Interviewer: The target is a bacterial GatB/YqeY domain-containing protein.

Target sequence: MSLRERLTEEMKVAMKAKADLKLSTIRLIRSAVKNKEIDLKRELDDQGIVEVISTLAKQRRESIRLFNEAGRQDLVEKEEKELVTLLDFLPQQLSREEVADLVVKVVAECGAQGGKDMGRVMKALAPHIAGRADGKMVSEVVKEKLG

Starting minibinder: NRPLRLLLALTQYDAMRVHEAIMDRITMTDDAMEELRRRGEPNSPRGRRLARRHRGLLRQLPRADAAGRRAIARVRRMQREAARRQ

Backbone model:
């Protein structure tokens, strides 16, 4: 089953179950995919849809971090619920520990030695983490391992 | 400057939510228009009203996005000015 088909089916299920927040979050995904397809003038495949969902998840993670800092737990809670739905459509997420293990391997394979190699390491990591980890968290782990 | 960082975060969040709301309306309008096409009624009075709404929403989106970018730029200028006074 394609991700597009899964989104359609889960929207129907959420409508029947009257799961309003899940339904509205799936509608946001559909709208973001449509917006991207209009910009590109072509339909997205599953990987393209994963990238759209990953961008939405990144935005929610960024908002959560900032609203936590501001003490706005009401906004944090709402964003966290949307994030849960978004992540359900992505590949299983890597833990920080799993990312650290990958970074150590990639750093060794690249021969990376310091901060000047950050871009090269991030580029080599990209296929391993696409849609599976927060890019900010990954860059933090890379910085720790190269420093 | 915590107040300016919070203002930037809220401004970015509002711009994102406005964009999402307009895109949701575009998608819902498009779904309604497609249903009328399937029923053989695309040129009914309702179909024409939906088509006008759809076109209006497509015009609104870039204006809303531009307004959001301007609001964000204003806060970023405030941050830069505050940094210079220190």
């Amino acid at each position: 089953m394609s991700l597009r088909e899964r989104l359609t089916e889960e929207m129907k299920v959420a409508m029947k179950a009257k799961a309003d927040l899940k339904l509205s979050t799936i509608r946001l995904i559909r709208s973001a995919v449509k917006n991207k397809e209009i910009d590109l003038k072509r339909e997205l495949d599953d990987q393209g849809i994963v990238e759209v969902i990953s961008t939405l998840a990144k935005q929610r993670r960024e908002s959560i971090r900032l609203f936590n800092e501001a003490g706005r737990q009401d906004l944090v809670e709402k964003e966290e619920k949307e994030l849960v739905t978004l992540l359900d459509f992505l590949p299983q997420q890597l833990s920080r520990e799993e990312v650290a293990d990958l970074v150590v391997k990639v750093v060794a394979e690249c021969g990376a030695q310091g901060g000047k190699d950050m871009g090269r390491v991030m580029k080599a990591l990209a296929p391993h983490i696409a849609g599976r980890a927060d890019g900010k968290m990954v860059s933090e782990v890379v910085k720790e391992k190269l420093g | 400057n915590r107040p300016l960082r919070l203002l930037l975060a809220l401004t970015q969040y509002d711009a994102m939510r406005v964009h999402e709301a307009i895109m949701d309306r575009i998608t819902m309008t498009d779904d309604a228009m497609e249903e009328l096409r399937r029923r053989g009624e695309p040129n009914s009075p309702r179909g024409r009203r939906l088509a006008r709404r759809h076109r209006g929403l497509l015009r609104q989106l870039p204006r809303a996005d531009a307004a959001g970018r301007r609001a964000i730029a204003r806060v970023r200028r405030m941050q830069r000015e505050a940094a210079r006074r220190q």

All structures and binding effects here are computed predictions, not experimental findings.

Which binds more strongly, the binder with R17E or the starting design?

Designer: Neither; they look equivalent in the predictions. Binder R17, on the first helix, forms salt bridges with target E79 and E82 but sits near the positive R60 and K78. Glutamate pairs with K78 and faces E79, apparently trading one mix of attraction and repulsion for another. The start remains the running best.

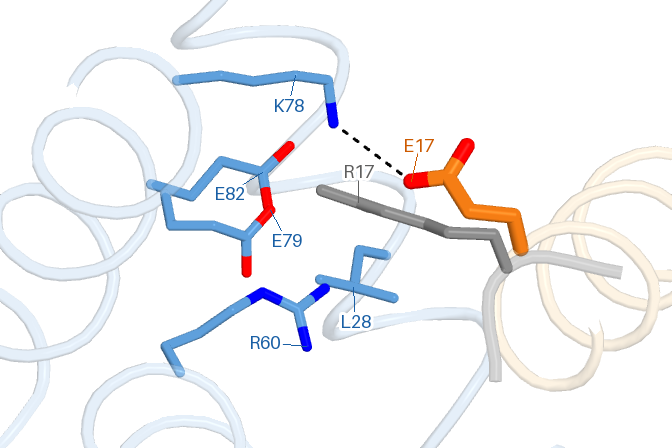
R17E, with the old side chain gray, the new one orange, and target residues including K78, E79 and E82 blue. Dashes in these pictures mark polar contacts in a single prediction; the text goes by what most predictions agree on, which may be fewer bonds.

Interviewer: Does R2M bind better or worse than the running best?

Designer: It is predicted to be about the same. Arginine only grazes target E69 and A70, and methionine's packing against E69 brings no evident gain.

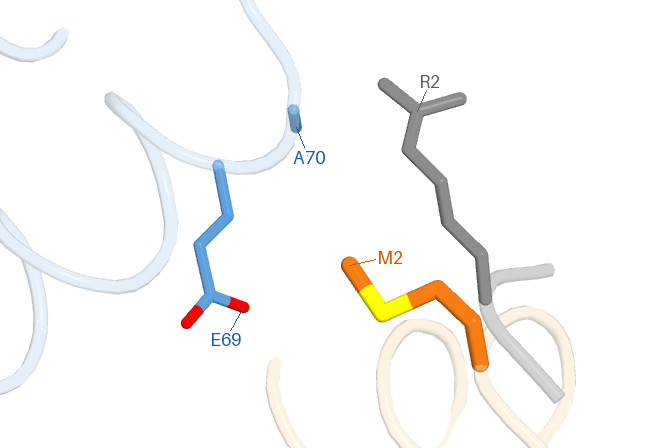
R2M beside target E69 and A70.

Interviewer: What does R17P do to binding?

Designer: It severely impairs predicted binding. The arginine's salt bridges are impossible, and the complex cannot be modelled reliably. Since glutamate is tolerated here, the likely cause is proline disrupting the helix.

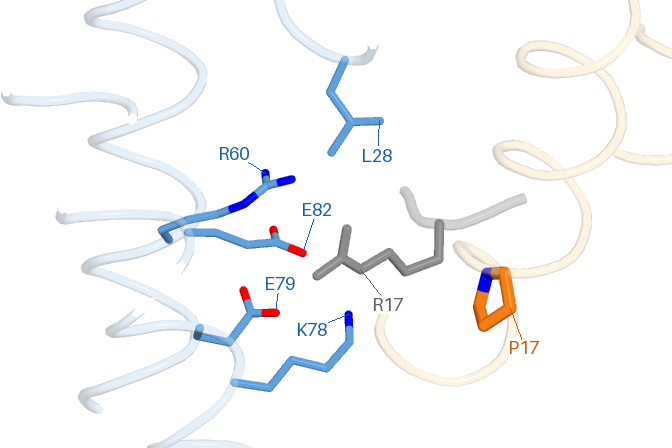
R17P laid onto the earlier design's pose, near target R60, E79 and E82.

Interviewer: How would you characterise M33Q?

Designer: Neutral: modelled binding is unaltered. This position lies further along the first helix, where neither side chain keeps in contact with the target.

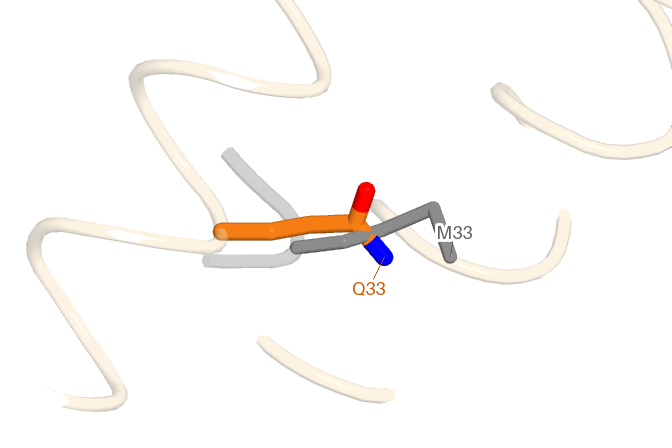
M33Q, with no target residue close enough to draw.

Interviewer: Does E20Y reduce affinity?

Designer: No, predicted affinity holds. Glutamate rests on target L28 and forms a salt bridge with R60. Tyrosine gives up that bridge but covers target L28, S31 and A32, which may compensate. Elsewhere, binder Y13 and D24 gain hydrogen bonds, while binder M16 leaves target Q59.

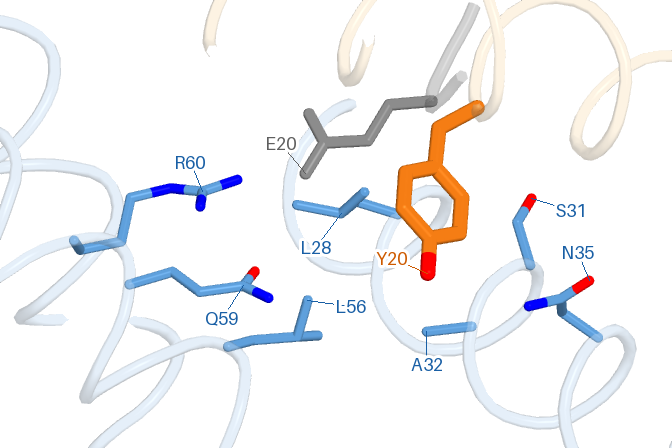
E20Y with target L28, S31, A32 and R60.

Interviewer: Following L6H, how does the binder compare?

Designer: It is expected to bind comparably. Both side chains lie against target A70, so this contact near the start of the helix does not seem to need leucine.

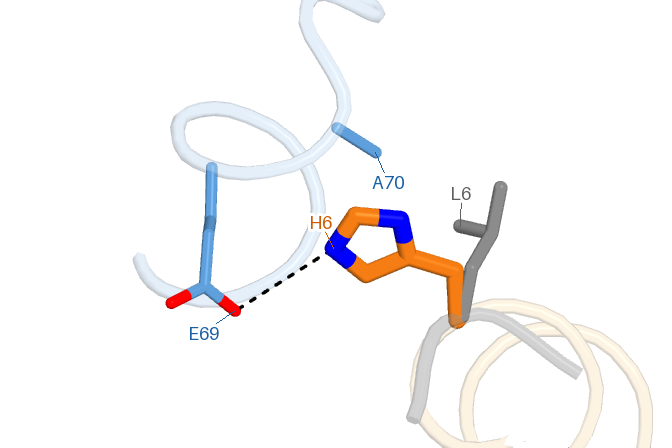
L6H beside target E69 and A70.

Interviewer: How does M23L rank against the running best?

Designer: They are level in predicted binding. Leucine keeps the backbone hydrogen bond with target S31 and the packing against N35, losing the packing on S31 at no apparent cost.

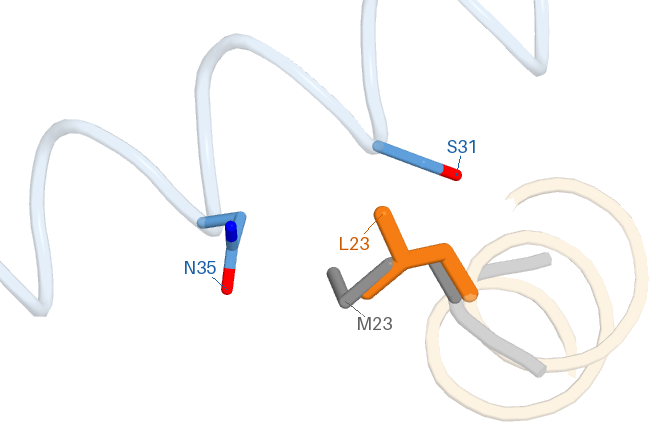
M23L with target S31 and N35.

Interviewer: Suppose I'm considering ordering M23F. Is it better or worse?

Designer: Worse; predicted binding drops. Methionine fits against target S31 and N35, and a rigid phenyl ring may adapt less well. This variant has no dependable placement, though, so contacts cannot settle the reason.

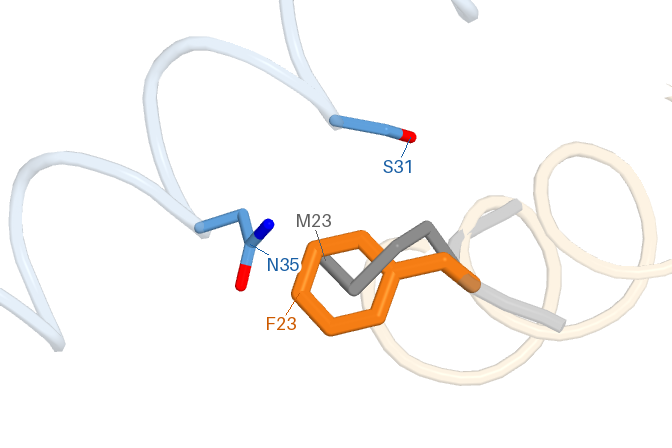
M23F with target S31 and N35.

Interviewer: Explain what R2H does.

Designer: It leaves computed binding unchanged. Arginine brushes target E69 and A70, and histidine only E69, so there seems little to lose.

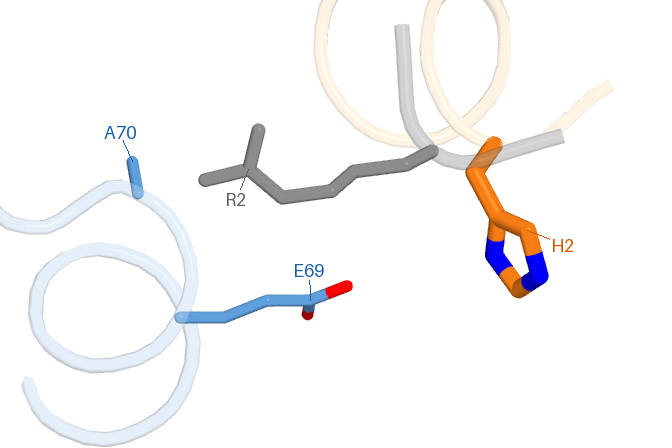
R2H beside target E69 and A70.

Interviewer: What is the effect of M23W?

Designer: Favourable: predicted binding improves, and this becomes the running best. Tryptophan keeps the backbone hydrogen bond with target S31, while its packing shifts from S31 and N35 to K34, N35 and I38. Its larger ring system plausibly reaches nonpolar surface on the isoleucine and the lysine's stem that the smaller side chains miss.

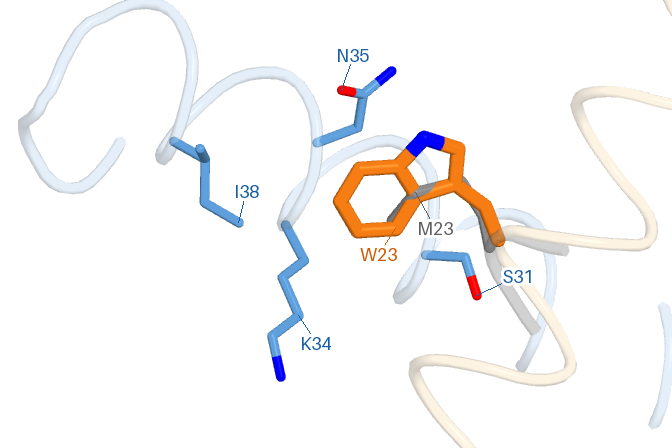
M23W with target S31, K34, N35 and I38.

Interviewer: Does adding E20N reduce affinity?

Designer: Yes, predicted affinity falls sharply, and no reliable bound arrangement emerges. Short, neutral asparagine probably offers neither glutamate's pairing with target R60 nor tyrosine's broad packing.

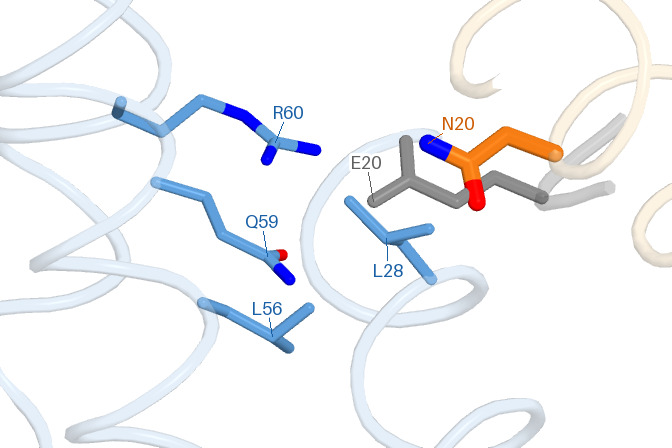
E20N laid onto the earlier design's pose, near target L28 and R60.

Interviewer: And how does the binder compare following E20D?

Designer: It is predicted to bind far worse, again with an uncertain placement. Aspartate keeps the charge but is one carbon shorter, which suggests that reaching target L28 and R60 takes glutamate's length.

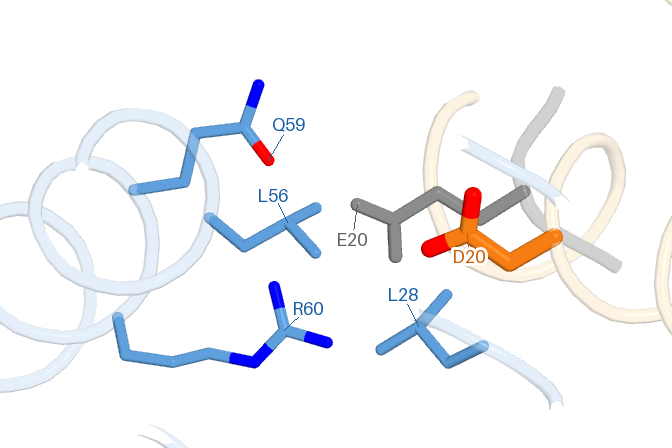
E20D with target L28 and R60.

Interviewer: Which is stronger, E20Q or the running best?

Designer: The running best, by a wide predicted margin. Glutamine still touches target L28 but loses the R60 salt bridge, and binder M16 comes away from target Q59. Length alone seems insufficient without either the charge or extra packing like tyrosine's.

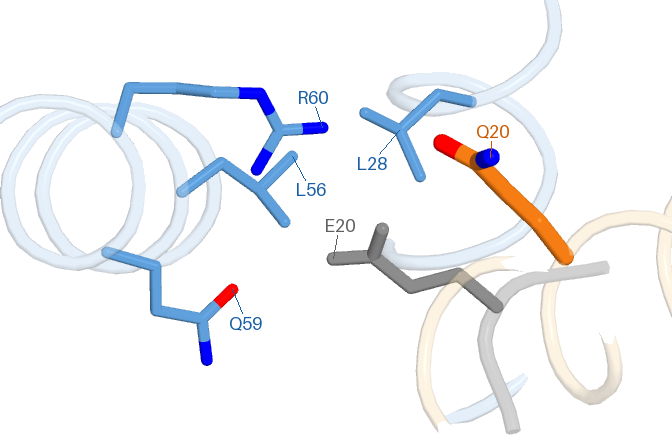
E20Q with target L28, Q59 and R60.

Interviewer: Would H19F bind better or worse?

Designer: Worse; modelled binding drops. Both rings barely reach target N35, so the contacts do not explain the loss.

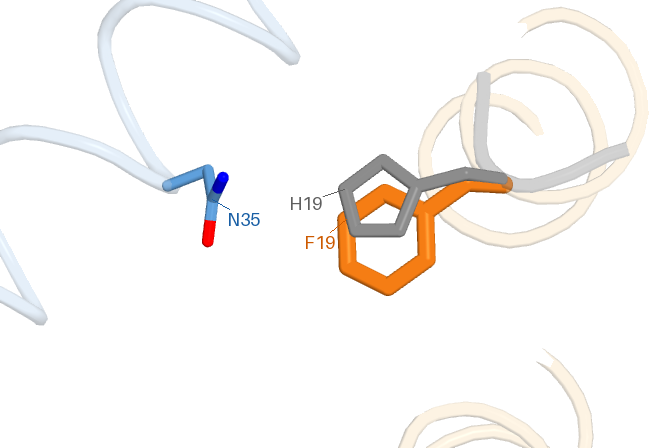
H19F beside target N35.

Interviewer: What does D24V do to binding?

Designer: It enhances predicted binding and joins M23W in the running best. Aspartate's salt bridge with target R27 gives way to packing against R27 and L28. Covering that nonpolar surface apparently outweighs losing both the bridge and the hydrogen bonds from binder W23 and T27 to target S31.

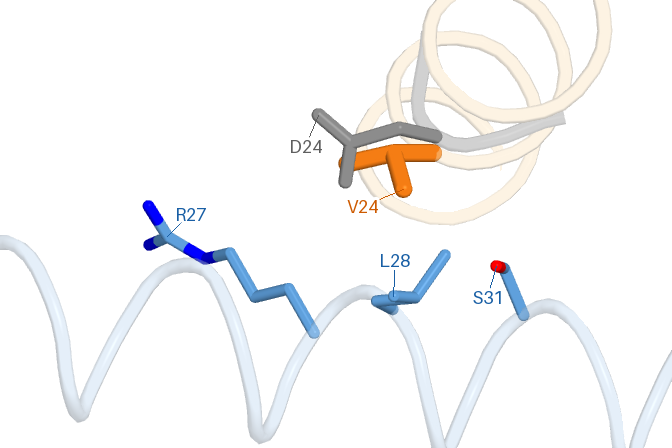
D24V with target R27, L28 and S31.

Interviewer: Characterise R2M on this background.

Designer: Neutral: predicted binding is unaltered. Arginine only skims target E69 here, and methionine makes no lasting contact.

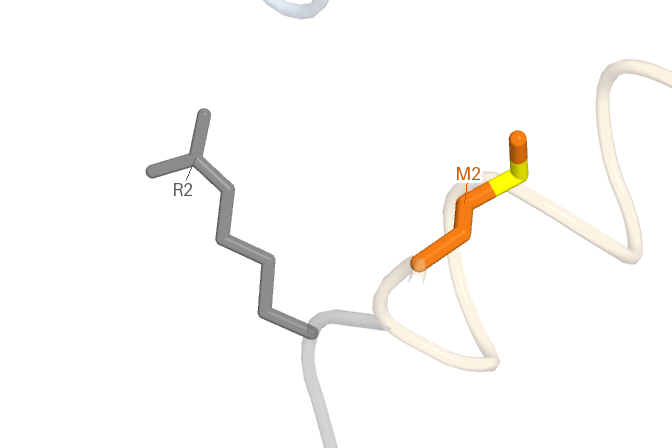
R2M, with the old binder laid onto the new pose and no target residue close enough to draw.

Interviewer: Does L10F reduce affinity?

Designer: No, it raises predicted affinity and is carried forward. Leucine lies against target L66 and F67, and phenylalanine extends that to A70, probably filling this hydrophobic patch more completely. Binder L6 also shifts from target L66 to E69.

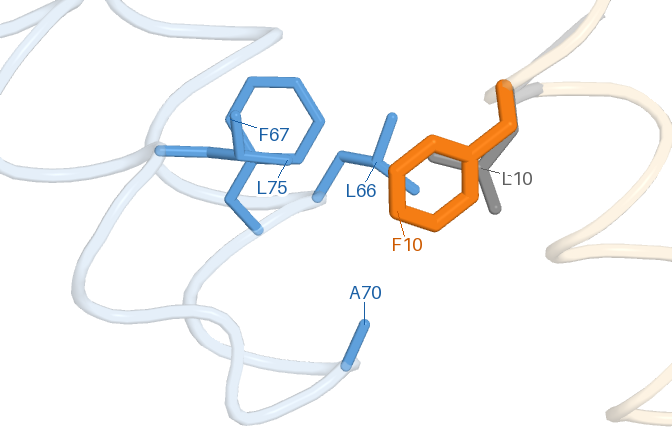
L10F with target L66, F67, A70 and L75.

Interviewer: Following W23M, how does the binder compare?

Designer: It is modelled to bind comparably, so W23 stays. Methionine loses target I38 but keeps N35, and the hydrogen bonds from binder positions 23 and 27 to target S31 return. That may even the trade, suggesting that tryptophan's earlier advantage depends on the surrounding sequence.

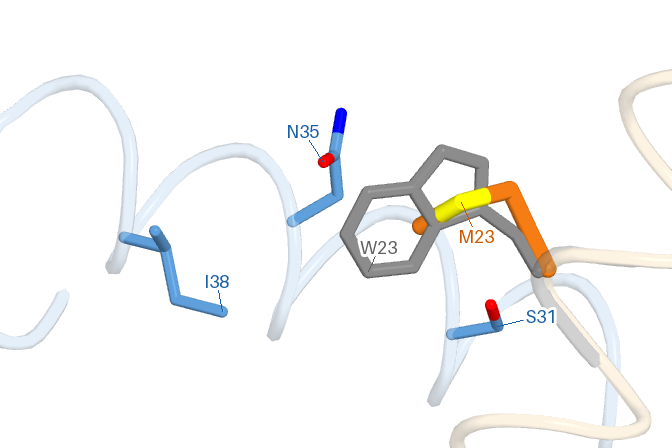
W23M with target S31, N35 and I38.

Interviewer: Rank Y13H against the running best.

Designer: They look equivalent in predicted binding, so tyrosine stays. It sits against target S63, F67 and E79 and hydrogen bonds to E79. Histidine keeps the F67 contact and bonds to S63 instead, so either polar ring seems to serve.

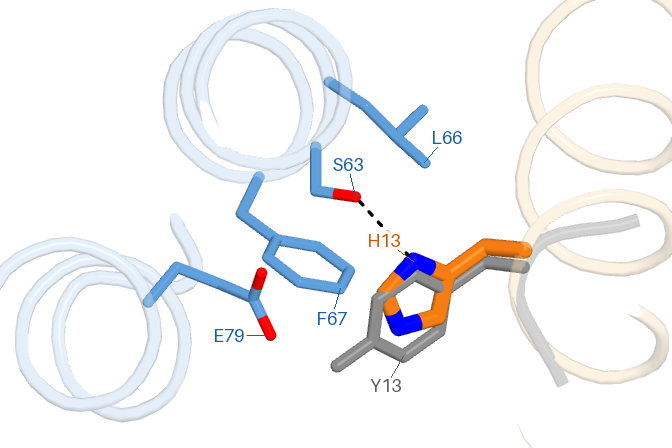
Y13H with target S63, F67 and E79.

Interviewer: Which design is best overall?

Designer: L10F+M23W+D24V, which is predicted to bind far better than the start and has a confidently modelled interface.

Its sequence: NRPLRLLLAFTQYDAMRVHEAIWVRITMTDDAMEELRRRGEPNSPRGRRLARRHRGLLRQLPRADAAGRRAIARVRRMQREAARRQ

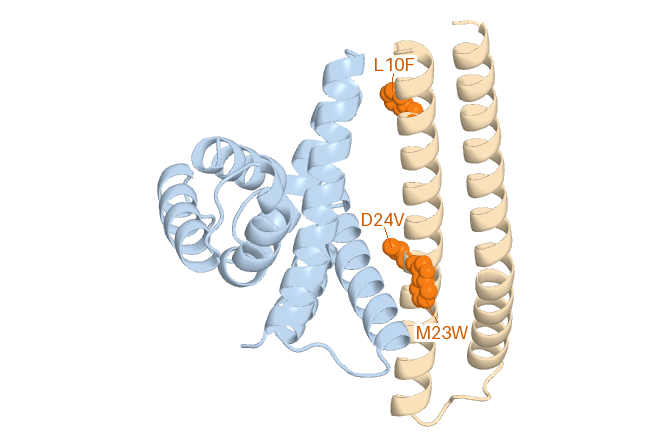
The final complex, with the target pale blue, the binder pale orange, and the side chains changed by L10F+M23W+D24V as orange spheres.

Interviewer: What does this target want from a binder?

Designer: The predictions favour one long helix that combines nonpolar packing with well-placed charges. Binder position 10 prefers phenylalanine against target L66, F67 and A70, and position 24 prefers valine to aspartate against target R27 and L28. Tryptophan at 23 reaches target N35 and I38, although methionine does as well in the final background. A polar ring at 13 suits target F67.

Binder position 20 is demanding. It favours glutamate, which reaches target L28 and R60; tyrosine matches it in the starting background. Binder R2 and R5 also pair with target E69, and binder D31 with target R30 and K34, but R2 is replaceable and no variant tests the other two.

In the binder, the predictions argue against aspartate, asparagine or glutamine at 20, phenylalanine at 19 or 23, and proline at 17, in the middle of the binding helix.